Client: What strikes me first about this site is a tryptophan on a target loop, with a proline right beside it. The target is a YbaK/EbsC family protein from Hydrogenophaga sp., possibly just one domain of it. What am I working from?

Consultant: Two chains, each numbered from its first residue.

Target: MNAPARYHDLIDYLSFLGARFDIDVPPSQQWRTGARSGGGEAERMPVIAAASLLVKPLPGDIYVLVVVPAGRSPTDRDLQVEFGQFRRASRDEVLTISAGVALEALPPFGWPYLPGVAKVVVDREIVEAQLVVFNAATLDHKMFMTGREFKAALGAFEPLGASSPLA

Starting binder, 65 residues: MSEYSKRLITKENFDVESKKFLYLMKKYPGSETARKAKEALKEVIRYFEKGGIKLYELEELKRLV

Co-folded model of the target and the binder:
Amino acid sequence: MNAPARYHDLIDYLSFLGARFDIDVPPSQQWRTGARSGGGEAERMPVIAAASLLVKPLPGDIYVLVVVPAGRSPTDRDLQVEFGQFRRASRDEVLTISAGVALEALPPFGWPYLPGVAKVVVDREIVEAQLVVFNAATLDHKMFMTGREFKAALGAFEPLGASSPLA
Amino acid sequence: MSEYSKRLITKENFDVESKKFLYLMKKYPGSETARKAKEALKEVIRYFEKGGIKLYELEELKRLV
């Protein structure tokens, strides 16, 4: 199976969920206040690029999808606080689990899009983003989603490094 | 479907979480994957019913499974 098939699978999956997204071109209606910039449609909504990685907590055979701002990977310490003993999935493991998607192109959705990856942990900056962009299971296409649509499409997820309430 | 996923399903995300199971049922009709997804969705429905939480989407889903 190759990356073009997984790109189409992603489109099919998100469409089935009723999620809204834009491919390669950011949504044009993201700016509500031209007065802030002095130009009507000139100022763009801040976009946060998201990158995905797979983490394997140890001991065990489960994988967790970790979604972070691109260019700001969590440190091993950050991940150790979150998961205890762990290791990062290798490139070969990512290719196997995703059925042919390179690590750099892995979109930020777990099960059922990624079978066997039931847990998704999302960096707070991504959780709070107004507009998110990520690779759509291929390096040839990027997908844009509002933060609201992205979180809605994820459904169940946990914030990375969220404060632990002693409730 | 793991206990972890059931514990994270809420009133707010129920619609999309249930669609994840329906997606598998549609994509792999007649398969073991679809059968497991249907059974897991039935368990989620029972969990919400047992907890006394009313969701209007619940009645529509019960007709599908």
């Amino acid at each position: 199976m190759n990356a073009p098939a997984r790109y189409h699978d992603l489109i099919d999956y998100l469409s089935f969920l009723g999620a809204r997204f834009d491919i390669d071109v950011p949504p044009s209606q993201q700016w509500r206040t031209g007065a802030r910039s002095g130009g009507g449609e000139a100022e763009r909504m801040p976009v946060i690029a998201a990158a995905s990685l797979l983490v394997k907590p140890l001991p065990g055979d489960i994988y967790v999808l970790v979604v972070v701002p691109a260019g700001r990977s969590p440190t091993d310490r950050d991940l150790q606080v979150e998961f205890g003993q762990f290791r990062r999935a290798s490139r070969d493991e990512v290719l196997t689990i995703s059925a042919g998607v390179a690590l750099e192109a892995l979109p930020p959705f777990g099960w059922p899009y990624l079978p066997g990856v039931a847990k998704v942990v999302v960096d707070r900056e991504i959780v709070e983003a107004q507009l998110v962009v990520f690779n759509a299971a291929t390096l040839d296409h990027k997908m844009f989603m509002t933060g609201r649509e992205f979180k809605a499409a994820l459904g169940a997820f946990e914030p990375l490094g969220a404060s632990s309430p002693l409730a | 479907m793991s206990e972890y996923s059931k514990r994270l399903i809420t009133k707010e995300n129920f619609d999309v979480e249930s669609k994840k199971f329906l997606y598998l049922m549609k994509k792999y009709p007649g398969s073991e994957t679809a059968r497991k997804a249907k059974e897991a969705l039935k368990e989620v429905i029972r969990y919400f019913e047992k907890g006394g939480i009313k969701l209007y989407e619940l009645e529509e889903l019960k007709r599908l499974v």

The tryptophan is the target's W111, and its neighbour is P112. Around them lie a helix carrying D9, Y13, F16 and L17, and a loop running from G155 to P159. The binder lays its first helix across all of this. Its F21, K20 and L24 sit against W111, its Y23 covers Y13 and F16, and its E17 hydrogen-bonds to the backbone of A156.

Client: How far can I trust what you tell me about binding?

Consultant: Treat it as plausible but unproven: the structures and the binding effects are all computed, and none is measured.

Client: Let's start with N13->V. The binder's N13 is near the start of helix 1 and touches the target's G155. Is binding to the target enhanced by this mutant?

Consultant: Yes, it is predicted to be enhanced, by a clear margin, so V13 is carried forward. V13 touches both G155 and A156, and the binder's L55 and E59 pick up contacts with the target's E158 and K119. A likely reason is that a nonpolar side chain suits this small, nonpolar patch better than a polar asparagine.

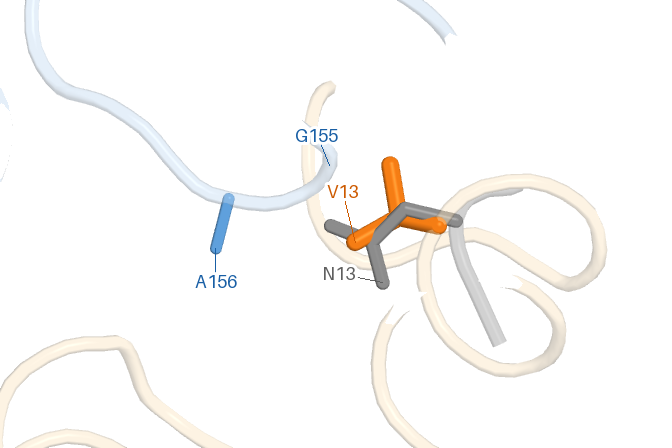
Close-up of N13->V, with the old side chain gray, the new one orange and the target's G155 and A156 blue. Throughout, dashed lines are the polar contacts of just the one model drawn; only those that persist from model to model count as bonds in the text.

Client: Next, two positions along the same helix, D15->E. D15 has no steady contact with the target. What happens to binding if we go with it?

Consultant: It gets much weaker, according to the prediction, so D15 stays. E15 touches nothing on the target either. Elsewhere, the binder's L55 loses E158 and its E59 loses K119. The charge is unchanged, and the contacts don't really explain so large a drop.

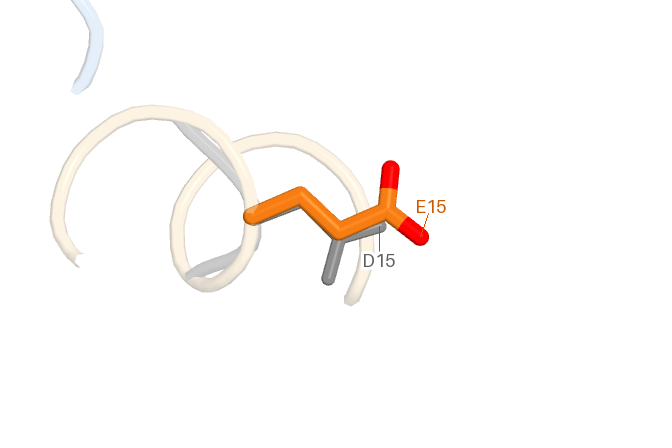
Close-up of D15->E, where no target residue is close enough to be drawn.

Client: Now A34->G, in helix 2, away from the interface. A34 has no steady target contact. Assuming this mutant were built, would it beat the working design?

Consultant: Most likely, yes; the model ranks it plainly better, and G34 joins V13 in the working design. G34 makes no contact of its own, though the binder's Y4 now reaches the target's E158. Glycine makes a helix more flexible, but nothing here shows that this is the cause.

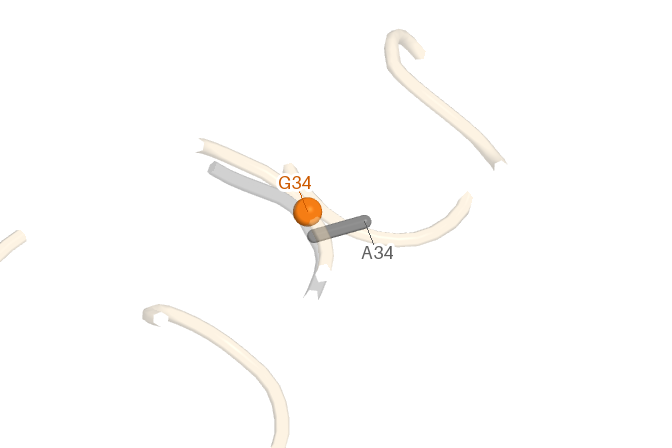
Close-up of A34->G, where no target residue is close enough to be drawn.

Client: Then a pair: E3->F in the leading loop and E17->D in helix 1. E3 touches nothing steadily. E17 packs on the target's A156, and its side chain hydrogen-bonds to that residue's backbone. Will the target be bound less tightly after these changes?

Consultant: Yes, far less tightly, by the prediction, and neither change is kept. The model can't place this mutant reliably, so there are no new contacts to read. Aspartate keeps the negative charge on a shorter side chain, which may not reach A156 as well. With F3 present too, the blame can't be assigned.

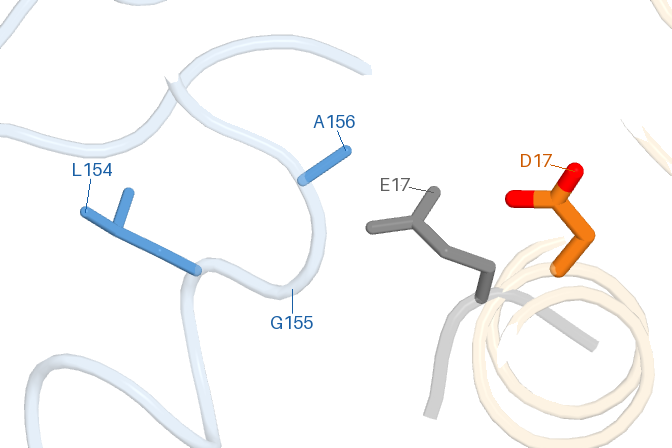
Close-up of E17->D, with the target's L154, G155 and A156.

Client: What about E17->L alone? The same hydrogen bond to A156 is at stake. Is binding enhanced by this mutant?

Consultant: No, it is predicted to be strongly diminished, and E17 remains. Again no dependable placement emerges. This time the change stands alone, so the loss belongs to position 17. Leucine is about as large as glutamate but can't make a side-chain hydrogen bond, which is the probable reason.

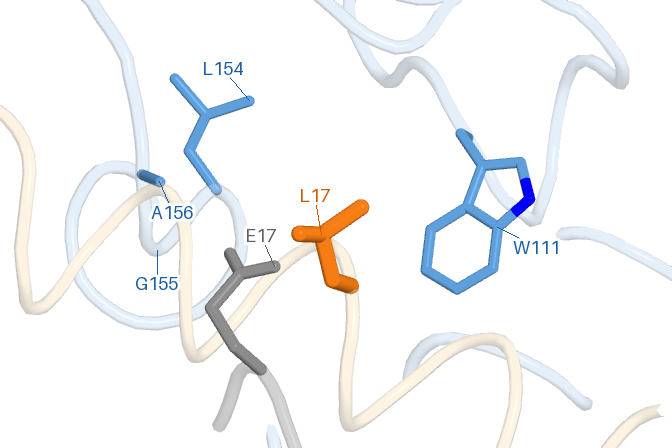
Close-up of E17->L, the mutant laid onto the earlier design's pose, with the target's W111, L154, G155 and A156.

Client: Moving to the leading loop, Y4->L with S5->Y. Y4 packs on the target's E158 and P159, and S5 hydrogen-bonds to E158. What happens to binding if we go with both?

Consultant: It is expected to get much weaker, so Y4 and S5 stay. Neither L4 nor Y5 finds a steady target contact, and the binder's V13 and E59 let go of A156 and K119. Leucine has no aromatic ring or hydroxyl to offer at E158 and P159, but the two changes can't be separated.

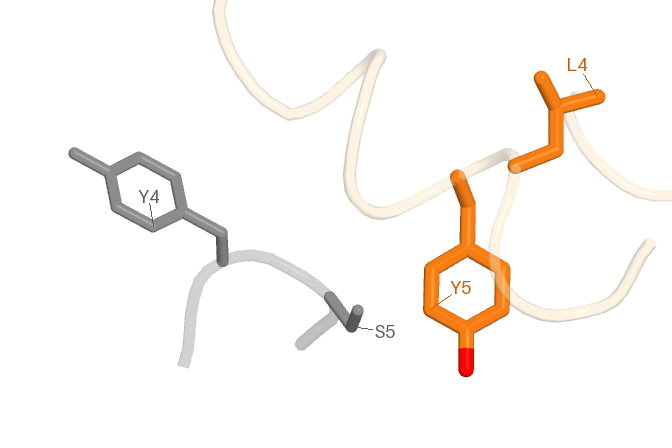
Close-up of Y4->L and S5->Y, the old binder laid onto the new pose, where no target residue is close enough to be drawn.

Client: Here is Y23->V, in helix 1. Y23 lies against two target aromatics, Y13 and F16. Assuming this mutant were built, would it beat the working design?

Consultant: Probably not; it is predicted to fall far short, and Y23 is retained. The model finds no trustworthy placement for it. Valine is smaller and has no ring, so it probably covers Y13 and F16 poorly.

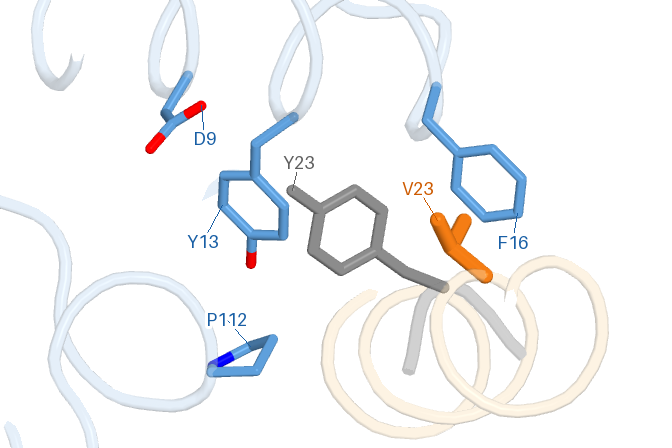
Close-up of Y23->V, the mutant laid onto the earlier design's pose, with the target's D9, Y13, F16 and P112.

Client: Another pair: Y4->R and V16->A. Y4 still packs on E158 and P159, while V16, in helix 1, packs on the target's L17. Will the target be bound less tightly?

Consultant: Yes, much less tightly, the model suggests, and the working design is unchanged. R4 has no steady contact, even with the acidic E158 in the area. A16 makes only marginal contact with A152 and G155, and E59 loses K119. Alanine offers less nonpolar surface than valine, which may contribute, but the two effects are tangled together.

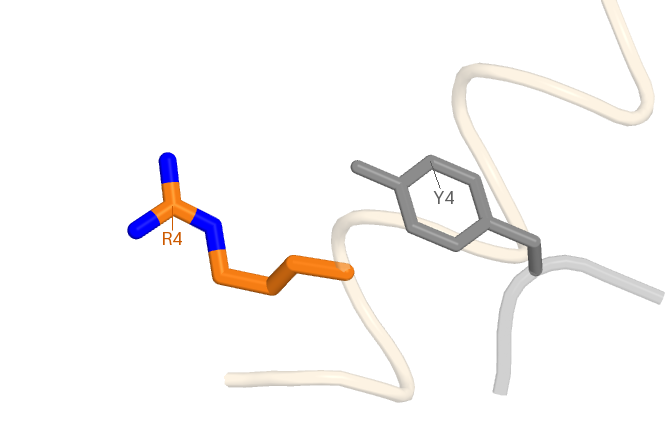
Close-up of Y4->R, the old binder laid onto the new pose, where no target residue is close enough to be drawn.

Client: Now two leucines become lysines: L22->K in helix 1 and L64->K in helix 3. L22 packs on the target's F16; L64 has no steady contact. Is binding enhanced by this mutant?

Consultant: Yes, it is predicted to be plainly enhanced, and both lysines are carried forward. K22 still packs on F16, K64 touches nothing, and the binder's S2 and K20 gain S163 and Y13. Lysine's long carbon chain can probably cover F16 while its charge stays in water. How the credit divides between the two is unknown.

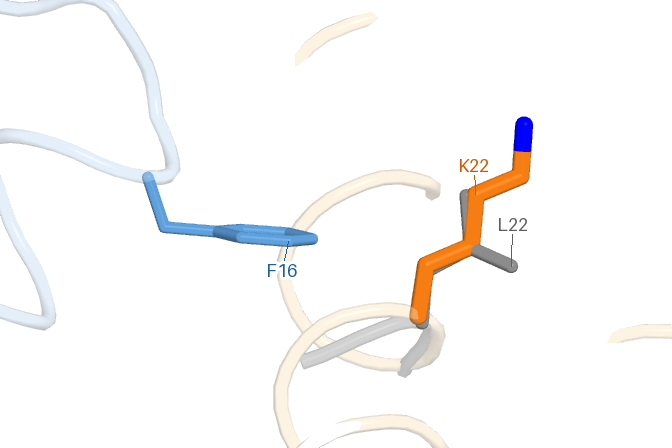
Close-up of L22->K, with the target's F16.

Client: Next is K27->M, further along helix 1. K27 forms a salt bridge with the target's D9 but also sits near R6, a like charge. What happens to binding if we go with it?

Consultant: Nothing much; it is predicted to stay roughly level, so K27 is kept. M27 has no steady target contact. Perhaps losing the attraction to D9 is offset by losing the repulsion from R6.

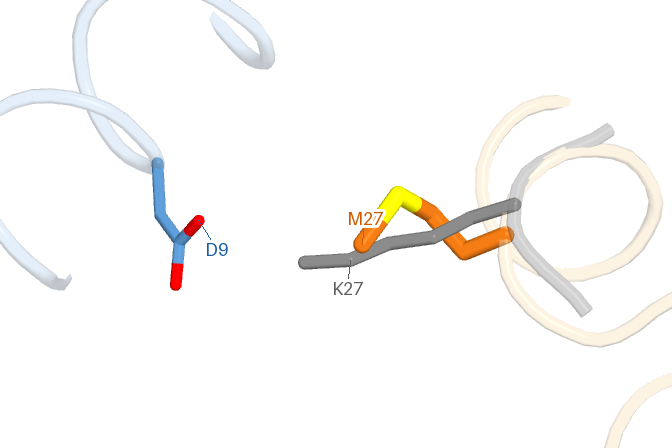
Close-up of K27->M, with the target's D9.

Client: Try K27->Q together with R63->S. K27 has the same two charged neighbours, and R63, in helix 3, packs on the target's I62 and A118. Would this mutant, if built, beat the working design?

Consultant: Probably not; the prediction puts it far behind, and neither change is adopted. Q27 and S63 both lack steady contacts, and the whole pose shifts. S2 loses its hydrogen bond to E158 and its contact with S163, and Y4 loses A162. Serine is much shorter than arginine, so lost cover over I62 and A118 may matter, but the pair doesn't prove it.

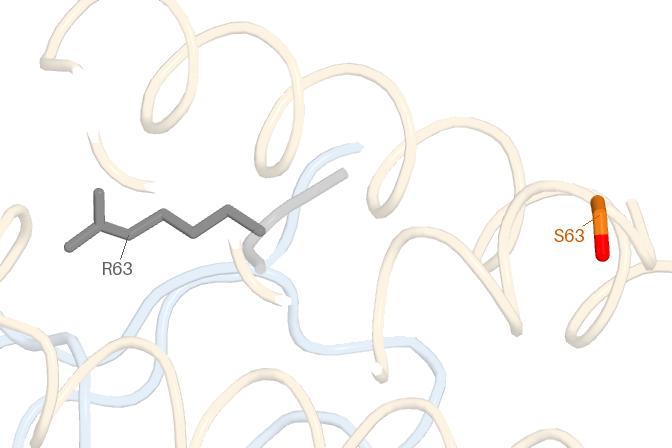
Close-up of R63->S, the old binder laid onto the new pose, where no target residue is close enough to be drawn.

Client: What about K26->R? K26 packs on the target's F16. Will the target be bound less tightly after this change?

Consultant: No, about equally tightly, as far as the model can tell, so K26 stays. R26 keeps its contact with F16 and adds a salt bridge to the target's D12. Lysine already has the same positive charge, which may be why the gain is so small.

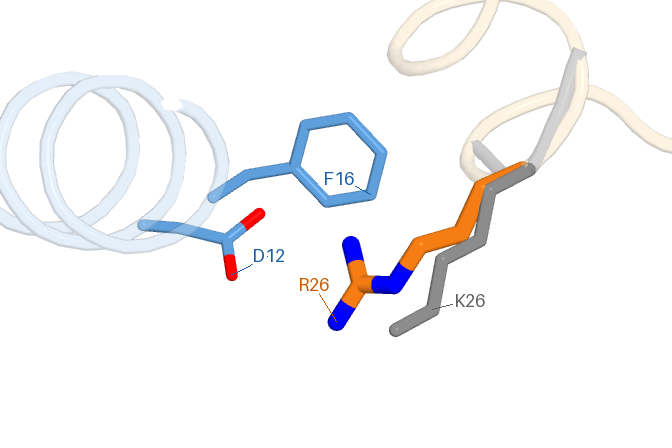
Close-up of K26->R, with the target's D12 and F16.

Client: Then E17->Y with F21->L. E17 has its hydrogen bond to A156's backbone, and F21 packs on the target's W111. Is binding enhanced by this mutant?

Consultant: No, it is predicted to be severely diminished, and both originals remain. There is no reliable placement to interpret. Tyrosine gives up glutamate's negative charge and adds bulk, and E17->L already fails by itself. Position 17 is therefore a reasonable suspect, though the share due to L21 is unresolved here.

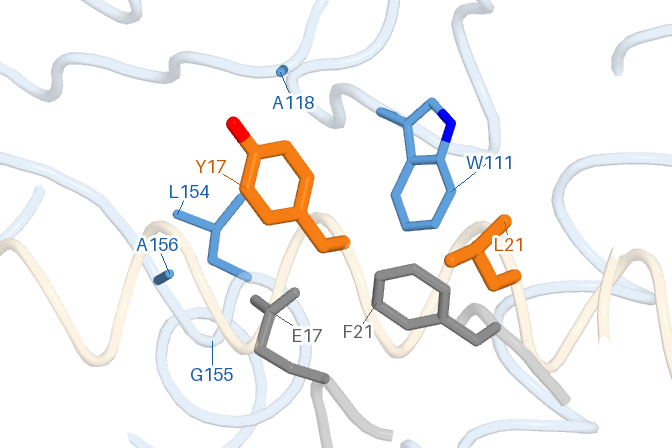
Close-up of E17->Y and F21->L, the mutant laid onto the earlier design's pose, with the target's W111, A118, L154, G155 and A156.

Client: Two more around the tryptophan: L24->F in helix 1 and K62->E in helix 3. L24 packs on W111 and P112, K62 on W111 and A118. What happens to binding?

Consultant: It gets much weaker in the prediction, so L24 and K62 stay. F24 keeps W111 and P112 and adds the target's P115, but E62 has no steady contact. The pose shifts, and S2 and Y4 both lose E158. Extra contact from a bulkier ring evidently doesn't rescue this mutant, and the two changes can't be told apart.

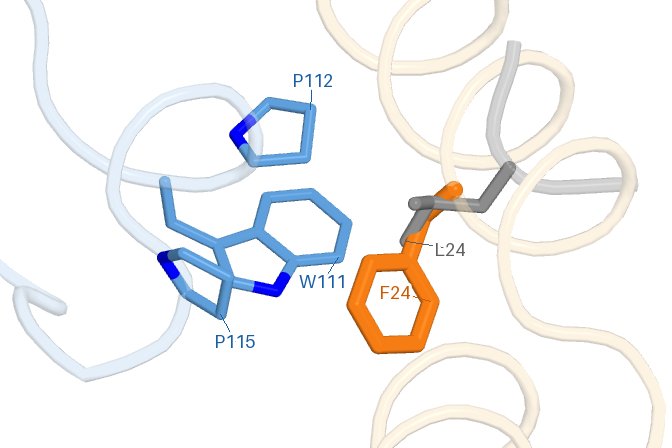
Close-up of L24->F, with the target's W111, P112 and P115.

Client: Position 62 again, as K62->I, with K38->E in helix 2. K62 packs on W111 and A118; K38 has no steady contact. Assuming this mutant were built, would it beat the working design?

Consultant: Probably not; the two are predicted to be about even, so nothing changes. I62 still packs on W111 and A118, E38 touches nothing, and Y23 gains P112. A nonpolar side chain can apparently cover W111 and A118 without a charge.

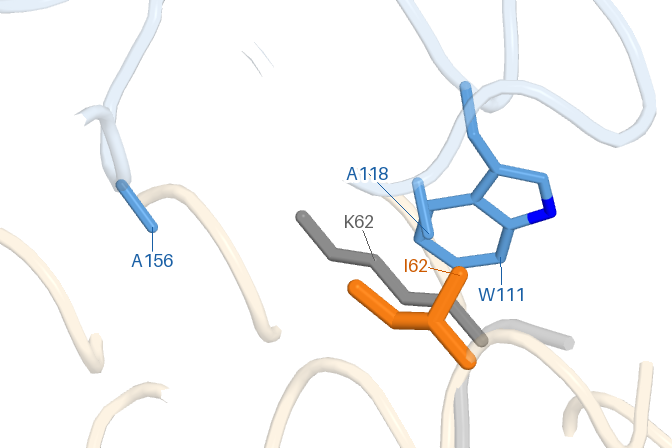
Close-up of K62->I, with the target's W111, A118 and A156.

Client: Now F21->L with K22->M, neighbours in helix 1. F21 packs on W111 and K22 on F16. Will the target be bound less tightly?

Consultant: No, about equally tightly by the model's estimate, and the working design stands. L21 still packs on W111 and M22 on F16. The binder's V16 gains A153, and K62's backbone hydrogen-bonds to W111. Both newcomers are nonpolar and sizeable, which probably preserves the cover.

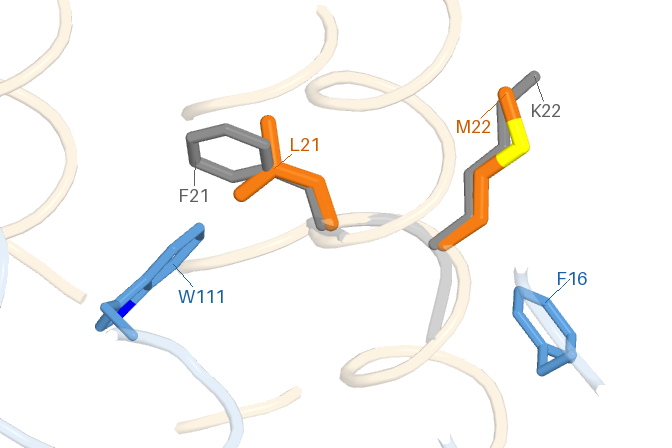
Close-up of F21->L and K22->M, with the target's F16 and W111.

Client: On to K20->G, in the middle of helix 1. K20 packs on the target's Y13, W111 and P112, and its side chain hydrogen-bonds to the backbone of L154. Is binding enhanced by this mutant?

Consultant: No, it is predicted to be diminished, clearly though not drastically, so K20 is kept. G20 has only slight contact with W111 and P112. S5 gains a hydrogen bond to E158, while S2 loses its own, E17 no longer packs on A156, and V65 loses W111. Glycine has no side chain to replace lysine's reach or its hydrogen bond.

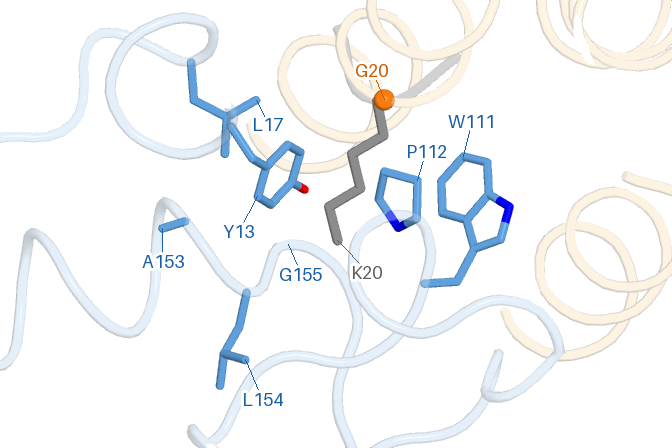
Close-up of K20->G, with the target's Y13, L17, W111, P112, A153, L154 and G155.

Client: And K20->A, with the same contacts at stake. What happens to binding if we go with that?

Consultant: It gets far weaker, the model predicts, and K20 stays. No dependable placement comes out. Alanine's single methyl can neither span those contacts nor hydrogen-bond to L154. Why it ranks so much lower than the working design, when glycine's drop is milder, isn't explained by the contacts.

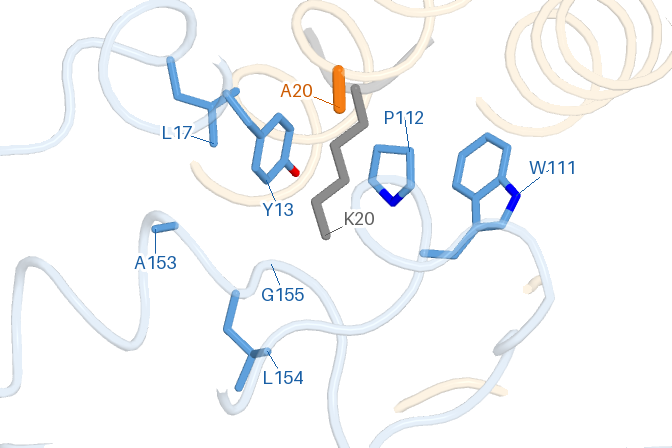
Close-up of K20->A, with the target's Y13, L17, W111, P112, A153, L154 and G155.

Client: So which design comes out on top?

Consultant: The one carrying N13->V, A34->G, L22->K and L64->K. It is predicted to bind far better than the starting design.

Final binder: MSEYSKRLITKEVFDVESKKFKYLMKKYPGSETGRKAKEALKEVIRYFEKGGIKLYELEELKRKV

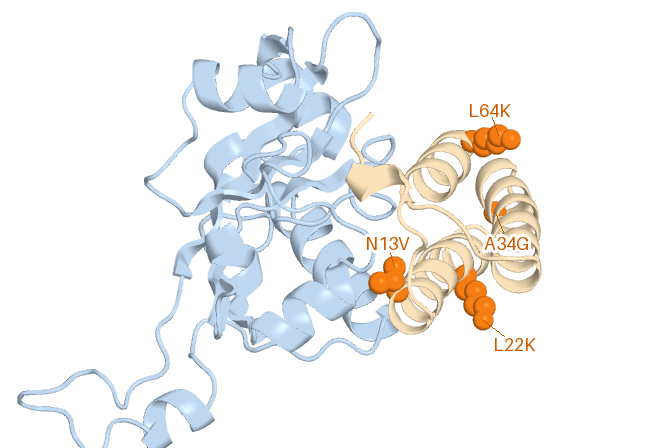
The whole final complex, with the target pale blue, the binder pale orange and the side chains that differ from the start as orange spheres.

Client: What does this target want from a binder, then?

Consultant: The predictions favor a first helix that keeps three side chains. One is a glutamate at 17 for the backbone of A156: leucine alone fails badly, and aspartate and tyrosine fail in pairs. Another is a lysine at 20, long enough to lie along Y13, W111 and P112 and hydrogen-bond to L154's backbone; glycine and alanine both lose. The third is an aromatic at 23 against Y13 and F16, though only valine has been tried there.

Client: Where is there freedom?

Consultant: At 13, small and nonpolar is favored beside G155 and A156. Over F16, position 22 seems to accept lysine or methionine, and 26 takes lysine or arginine. Against W111, 21 tolerates leucine when paired with M22, and 62 tolerates isoleucine alongside E38. The salt bridge from 27 to D9 looks dispensable, since methionine holds level.

Client: And what should I avoid?

Consultant: Avoid shortening the side chains at 17 and 20, or removing the ring at 23. Be wary of replacing Y4, trimming V16 or R63, enlarging L24 or putting a negative charge at 62; each appears only in a losing pair, so the individual blame is unsettled. Lastly, don't assume that positions without contacts are neutral: D15->E is predicted to hurt badly and A34->G to help, and the contacts account for neither.